Sequential mutation of a nanobody against a Sphingomonas DUF6916 domain

The surface that the nanobody covers is built from several strands and the adjoining loops of a DUF6916 domain-containing protein from Sphingomonas. It mixes small, aliphatic and aromatic residues with a few charged ones. All structures and binding outcomes described here are computed predictions, and none comes from an experiment.

Target sequence: MTALCLSDFAAGTIYDVSGGDAAYPLTLHKAQALSDSGREGGSFRLEFLGPGEPVLPQGTYRFTRGGEDGHEIFIVPVAREADNIRYEAVFY

Starting nanobody sequence: QVQLVESGGGLVQPGGRLRLSCAASGFTSNFVVMQWYRQSPGTERELVAAIDLDLDVTDYGDSVKGRFTISRDNAKTTVYLEMNSLKPEDTATYYCSAREGFSRYWGRGTQVTVSS

The two are predicted to dock like this:
Amino acid sequence: MTALCLSDFAAGTIYDVSGGDAAYPLTLHKAQALSDSGREGGSFRLEFLGPGEPVLPQGTYRFTRGGEDGHEIFIVPVAREADNIRYEAVFY
Amino acid sequence: QVQLVESGGGLVQPGGRLRLSCAASGFTSNFVVMQWYRQSPGTERELVAAIDLDLDVTDYGDSVKGRFTISRDNAKTTVYLEMNSLKPEDTATYYCSAREGFSRYWGRGTQVTVSS
């Protein structure tokens, strides 16, 4: 049961995101280290970009990428950017 | 209605090349993710490649990274899969898929067979 760490994520990854009734594409736009909090796996944030509509409600979703087991990640819609919605996940 | 039509499949020897095409129509949004999946009999569909048409970002399954390239035309109505260094393990039906909003659409597939 290894905690997720920043090196588990690469910008440019296109995820299939599912949960509840949603099945949704999100692209990892940014993965950024944060100040140390003592968290196992380190402290970091992820920014995802997705379609401008519909907006994916905040919550925990399963993020899968080709053939691998997915990750459960809590995301929040935080901004509208032109034709996209930006979502954030913080591991702190 | 959304339609996806694959073409370009065929029989090729190991080490060979093929280019698949997927013609897409009927989308109502300019934010679309297009994907290639493949499936051999008795297995689950496997993601091969994906392209975010809005961001021009590409992603690949581990088994094809470095050998396959996904791309699109300027009009963003056709996506391509350039397959190089083909192996017998790449033998499968290749499906084009598209994501728009919460919907997923599939083409009918095109067969790729890699055999000596």
């Amino acid at each position: 049961m290894t905690a997720l760490c920043l090196s588990d994520f690469a910008a440019g990854t296109i995820y299939d995101v599912s949960g509840g009734d949603a099945a949704y594409p999100l692209t990892l736009h940014k993965a950024q280290a944060l100040s140390d909090s003592g968290r196992e796996g380190g402290s970091f944030r992820l920014e995802f970009l997705g379609p401008g509509e519909p907006v994916l409600p905040q919550g925990t979703y399963r993020f899968t990428r080709g053939g691998e087991d997915g990750h459960e990640i809590f995301i929040v819609p935080v901004a509208r950017e032109a034709d996209n919605i930006r979502y954030e996940a913080v591991f702190y | 209605q959304v339609q996806l039509v694959e073409s370009g499949g065929g029989l090729v020897q190991p080490g060979g090349r093929l280019r698949l095409s997927c013609a897409a129509s009927g989308f109502t949004s300019n934010f679309v993710v297009m994907q290639w999946y493949r499936q051999s009999p008795g297995t689950e569909r496997e993601l091969v490649a994906a392209i975010d048409l809005d961001l021009d970002v590409t992603d690949y399954g581990d088994s094809v990274k470095g050998r396959f390239t996904i791309s699109r035309d300027n009009a963003k109505t056709t996506v391509y899969l350039e397959m190089n260094s083909l192996k017998p393990e790449d033998t499968a039906t290749y499906y084009c898929s598209a994501r728009e909003g919460f919907s997923r659409y599939w083409g009918r597939g095109t067969q790729v067979t890699v055999s000596s």

Residues are numbered sequentially along each chain, without an antibody numbering scheme. Every mutation is in the binder, and each candidate is made from, and compared with, the best design so far.

The model suggests that V57->D + F102->N leaves affinity for the target lower than before. V57 in CDR2 rests against target G12, I14 and T27, and F102 in CDR3 against target A22, Y24 and P54. The candidate has no reliable pose. Both mutations put polar groups on largely nonpolar surface, but their effects cannot be separated here.

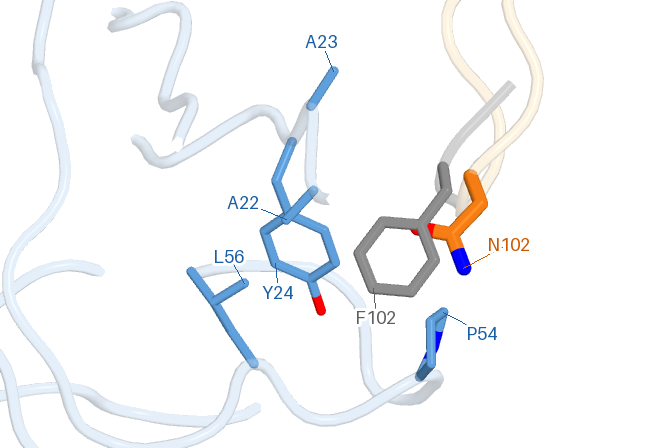
F102->N laid onto the earlier design's pose near target A22, Y24 and P54, with the old side chain in gray, the new one in orange and target residues in blue. The close-ups each come from a single predicted structure, whose polar contacts are dashed; some don't hold up in repeat predictions, and the text doesn't count them.

Introducing F102->N alone is predicted to loosen the binder's grip, and the pose is again uncertain. This mutation is therefore harmful by itself, probably because a small amide cannot replace the phenyl ring against target Y24 and P54.

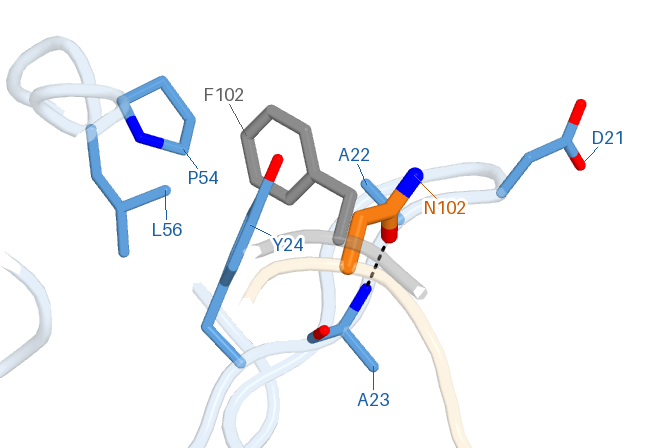
F102->N beside target A22, Y24, P54 and L56.

With D52->G, predicted affinity falls. D52 in CDR2 hydrogen-bonds to target T27, and the candidate cannot be placed with confidence. Glycine has no side chain to accept that bond and may also make the loop more flexible.

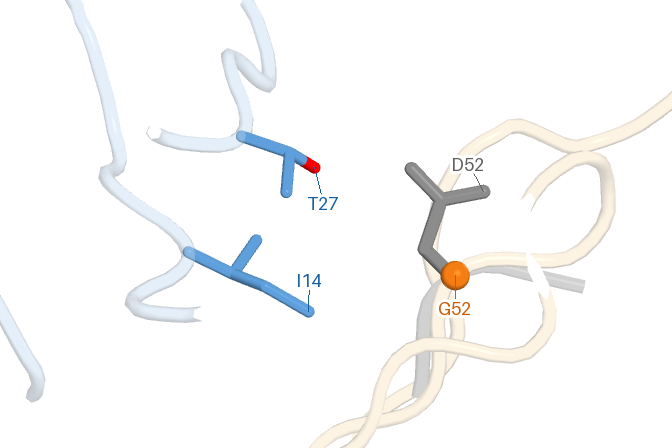
D52->G beside target I14 and T27.

The model suggests that F31->N + G101->R weakens binding. F31 in CDR1 lies against target G50, P51 and N84, while G101 in CDR3 only grazes target A23, Y24, P25 and P54. No dependable pose emerges. Lost nonpolar contact or crowding by the arginine could each be responsible.

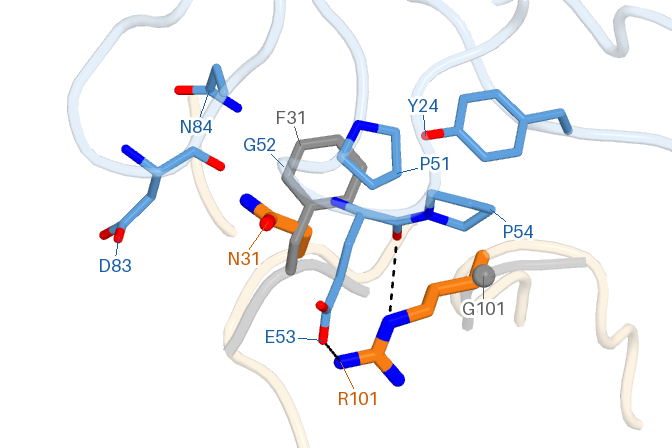
F31->N + G101->R near target Y24, P51, P54 and N84.

Introducing D54->K loosens the predicted grip and leaves the binding mode unresolved. D54 in CDR2 hydrogen-bonds to target N84. Lysine is longer, oppositely charged and unable to accept a hydrogen bond, so it probably cannot take over that role.

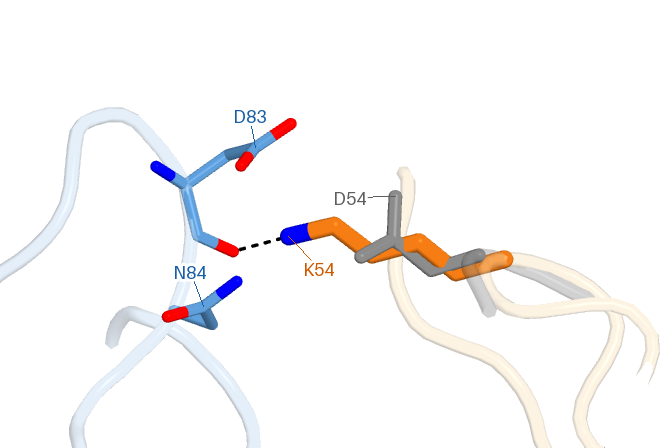
D54->K beside target D83 and N84.

With A50->Y + R99->I, computed affinity drops. A50 in CDR2 just brushes target I14. R99 in CDR3 forms a salt bridge with target D16, hydrogen-bonds to the backbone of A23 and lies against A23 and P25. The candidate has no trustworthy pose. Isoleucine cannot make those polar bonds, and tyrosine may be too large for position 50, but neither mutation is tested alone.

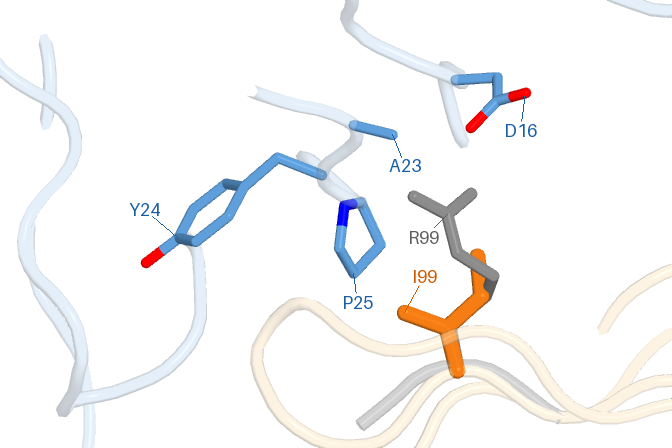
R99->I laid onto the earlier design's pose near target D16, A23, Y24 and P25.

The model suggests that I51->A + D59->S lowers affinity. Both positions are in CDR2. I51 makes only marginal contact with target I14, whereas D59 touches I14, hydrogen-bonds to its backbone and forms a salt bridge with target R65. The pose becomes uncertain. Serine may be too short to make these contacts, and trimming I51 may disturb the nanobody's own core.

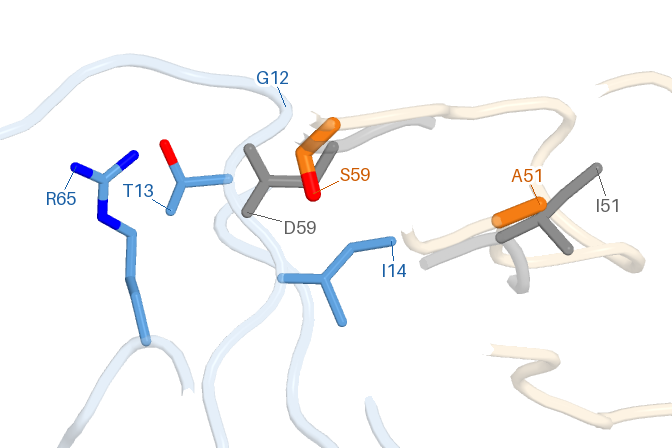
I51->A + D59->S near target G12, T13, I14 and R65.

Introducing F31->L + F102->G greatly tightens the predicted grip, and this candidate replaces the starting sequence as the best design so far. L31 has no persistent target contact, unlike the phenylalanine it replaces. G102 gives up the ring's contacts with target A22, Y24 and P54 but forms a backbone-to-backbone hydrogen bond with A23. Elsewhere, binder V32 now meets target P51, and framework Y37 meets target G66. Removing bulk may let the nanobody settle differently, although neither mutation can be credited individually.

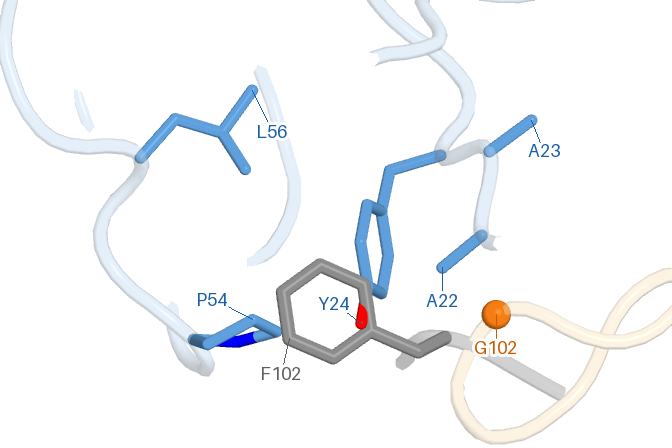
F102->G beside target A22, A23, Y24 and P54.

With R99->Y, predicted affinity rises, and the mutation is carried forward. At this stage R99 has a salt bridge to target D16 and touches A23. Tyrosine hydrogen-bonds to D16 and lies along A23, Y24 and P25. Binder Q35 and Y37 also gain hydrogen bonds to D16, while binder V57 loses contact with target T27. Tyrosine appears to suit this site because its hydroxyl serves the carboxylate while its ring covers the neighboring nonpolar surface.

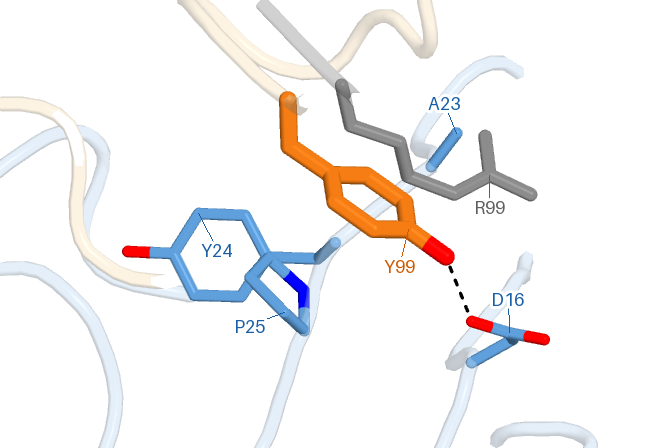
R99->Y beside target D16, A23, Y24 and P25.

The model suggests that V57->N leaves affinity far lower than before, with no well-defined pose. V57 now rests only against target G12, so the contacts do not fully explain the size of the loss. A polar side chain may be poorly accommodated there, or valine may help to hold CDR2 in shape.

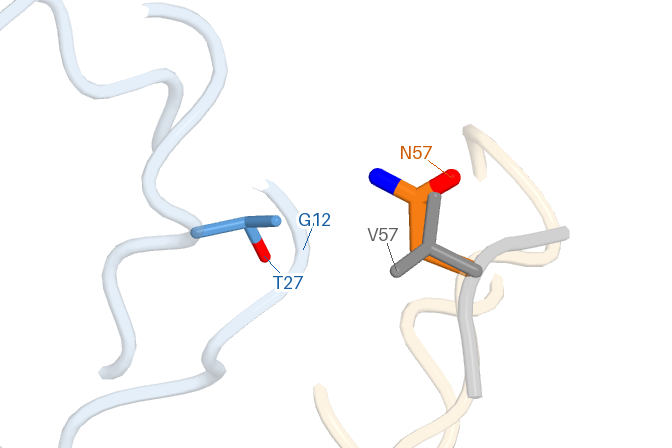
V57->N laid onto the earlier design's pose near target G12 and T27.

Introducing R104->T greatly loosens the predicted grip, and the model cannot settle on a complex. R104 in CDR3 forms a salt bridge with target D16, which neutral, short threonine cannot reproduce. With tyrosine at position 99, this also removes the binder's remaining charged partner for D16, which may explain the severity.

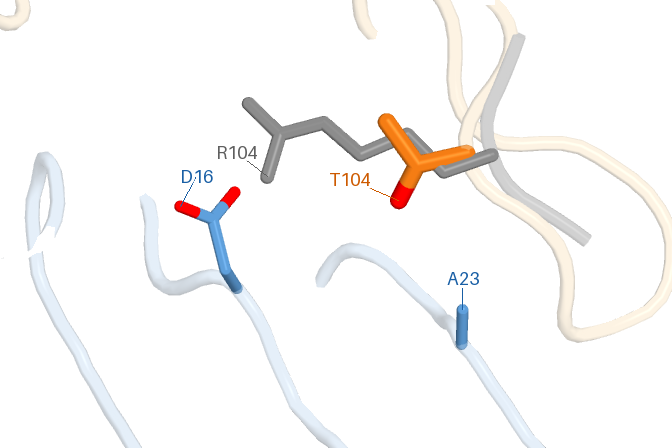
R104->T laid onto the earlier design's pose near target D16 and A23.

With V32->A, predicted affinity stays about where it was. Valine and alanine at this CDR1 position both touch target P51, suggesting that a methyl group is enough for the contact. The best design so far keeps V32.

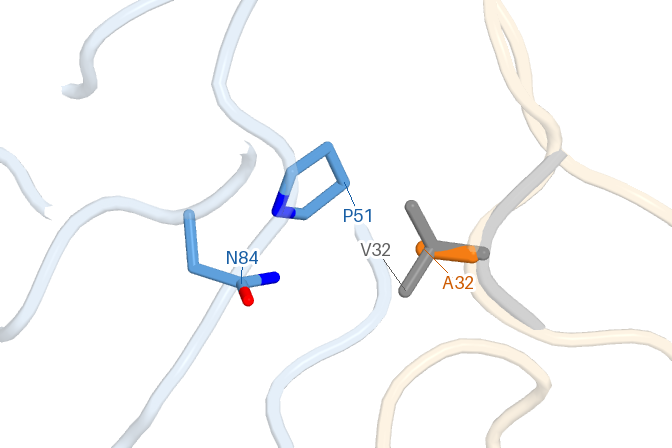
V32->A beside target P51 and N84.

The model suggests that Y99->L + G102->L sharply reduces affinity, and the candidate's placement is unreliable. Leucine at 99 lacks both the hydroxyl that bonds to target D16 and the flat ring that covers A23, Y24 and P25. Leucine at 102 could in principle keep glycine's backbone bond to target A23, but its branched side chain may fit poorly. Either mutation could account for the loss.

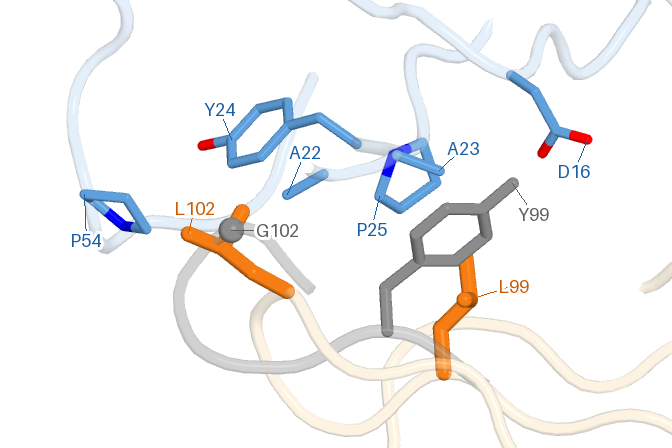
Y99->L + G102->L near target D16, A23, Y24, P25 and P54.

Introducing D59->N improves the predicted grip, and this candidate becomes the best design so far. Asparagine gives up the salt bridge with target R65 but keeps the contact and backbone hydrogen bond with I14, adding a bond to the backbone of G12 and contact with T13. Binder D52 also comes to touch target I14. An amide can both donate and accept hydrogen bonds, which probably suits this exposed stretch of strand better than a carboxylate does.

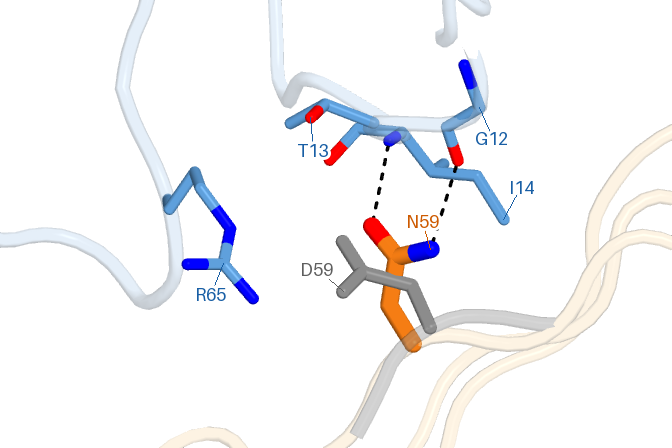
D59->N beside target G12, T13, I14 and R65.

With D52->N, computed affinity is essentially unchanged, and D52 is retained. Asparagine keeps the hydrogen bond to target T27 but not the contact with I14, and binder L55 loses touch with target L49. Taken with the glycine candidate, this suggests that position 52 needs a hydrogen-bonding side chain more than a negative charge.

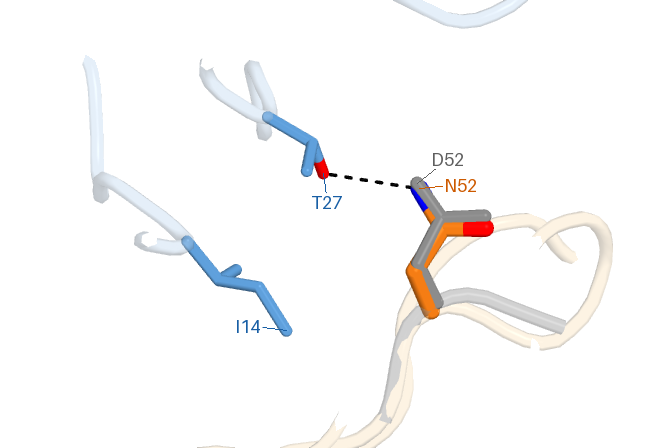
D52->N beside target I14 and T27.

The model suggests that G102->F + S103->N leaves affinity higher than before, and both mutations are carried forward. The restored phenylalanine keeps the backbone hydrogen bond with target A23 and nestles among A22, Y24, P54, V55 and L56, a broader patch than it covered at the start. Position 103 in CDR3 only skims A23, whether as serine or asparagine. The contacts point to the ring as the likelier source of the gain, though the pair is not separated. They also caution against reading the earlier gain with F31->L + F102->G as a preference for glycine.

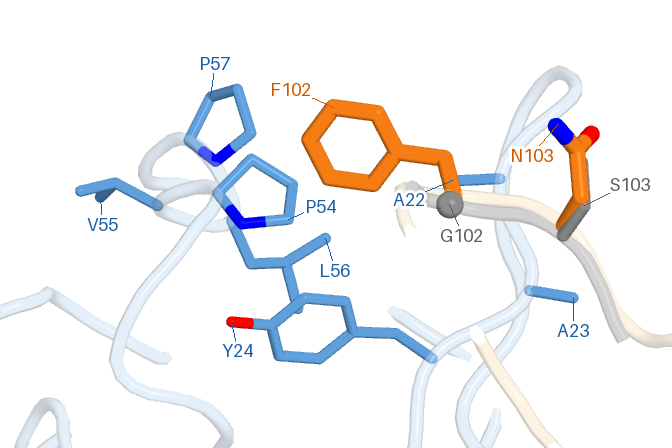
G102->F + S103->N near target A22, A23, Y24, P54, V55 and L56.

Introducing N59->S loosens the predicted grip, so N59 stays. Asparagine bonds to the backbone of target G12 and I14 and touches T13 and I14, whereas serine makes only glancing contact with I14 and R65. Serine seems too short to engage the strand, in keeping with the earlier candidate that carried it.

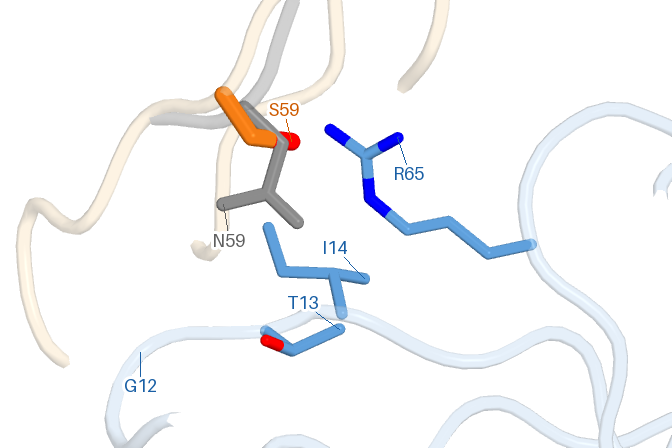
N59->S beside target G12, T13, I14 and R65.

The best design overall carries F31->L + D59->N + R99->Y + S103->N, with position 102 back at its original phenylalanine. It is predicted to bind far better than the starting nanobody, and its interface is modelled with confidence.

Final nanobody sequence: QVQLVESGGGLVQPGGRLRLSCAASGFTSNLVVMQWYRQSPGTERELVAAIDLDLDVTNYGDSVKGRFTISRDNAKTTVYLEMNSLKPEDTATYYCSAYEGFNRYWGRGTQVTVSS

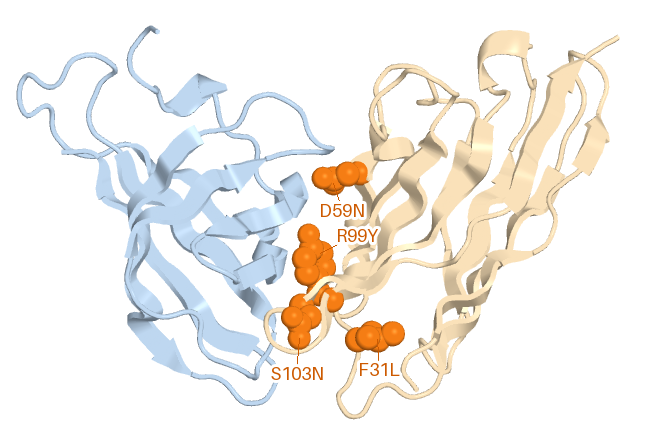
The whole final complex, with the target in pale blue, the binder in pale orange and side chains that differ from the start as orange spheres.

The predictions favor a binder that surrounds target D16 with polar partners: arginine at 104 for a salt bridge, and Q35, Y37 and Y99 for hydrogen bonds. They favor aromatic rings in CDR3, with Y99 along target A23 to P25 and F102 against A22, Y24 and P54 to L56, its backbone bonded to A23. In CDR2 they favor asparagine at 59 for the backbone of target G12 and I14, aspartate or asparagine at 52 for T27, and valine at 57 against G12. A small nonpolar residue at 32 suffices for target P51, and position 31 need not make steady contact. Binder V33, L47, L55 and Y60 complete the modelled interface but are not varied.

The predictions disfavor glycine at 52, lysine at 54, asparagine at 57 or 102, serine at 59 and threonine at 104. Aliphatic residues at 99 also look unpromising, although they appear only in pairs of mutations. Charge is favored selectively: the salt bridge from binder R104 appears important, while those from positions 59 and 99 are profitably exchanged for neutral hydrogen bonds and wider contact.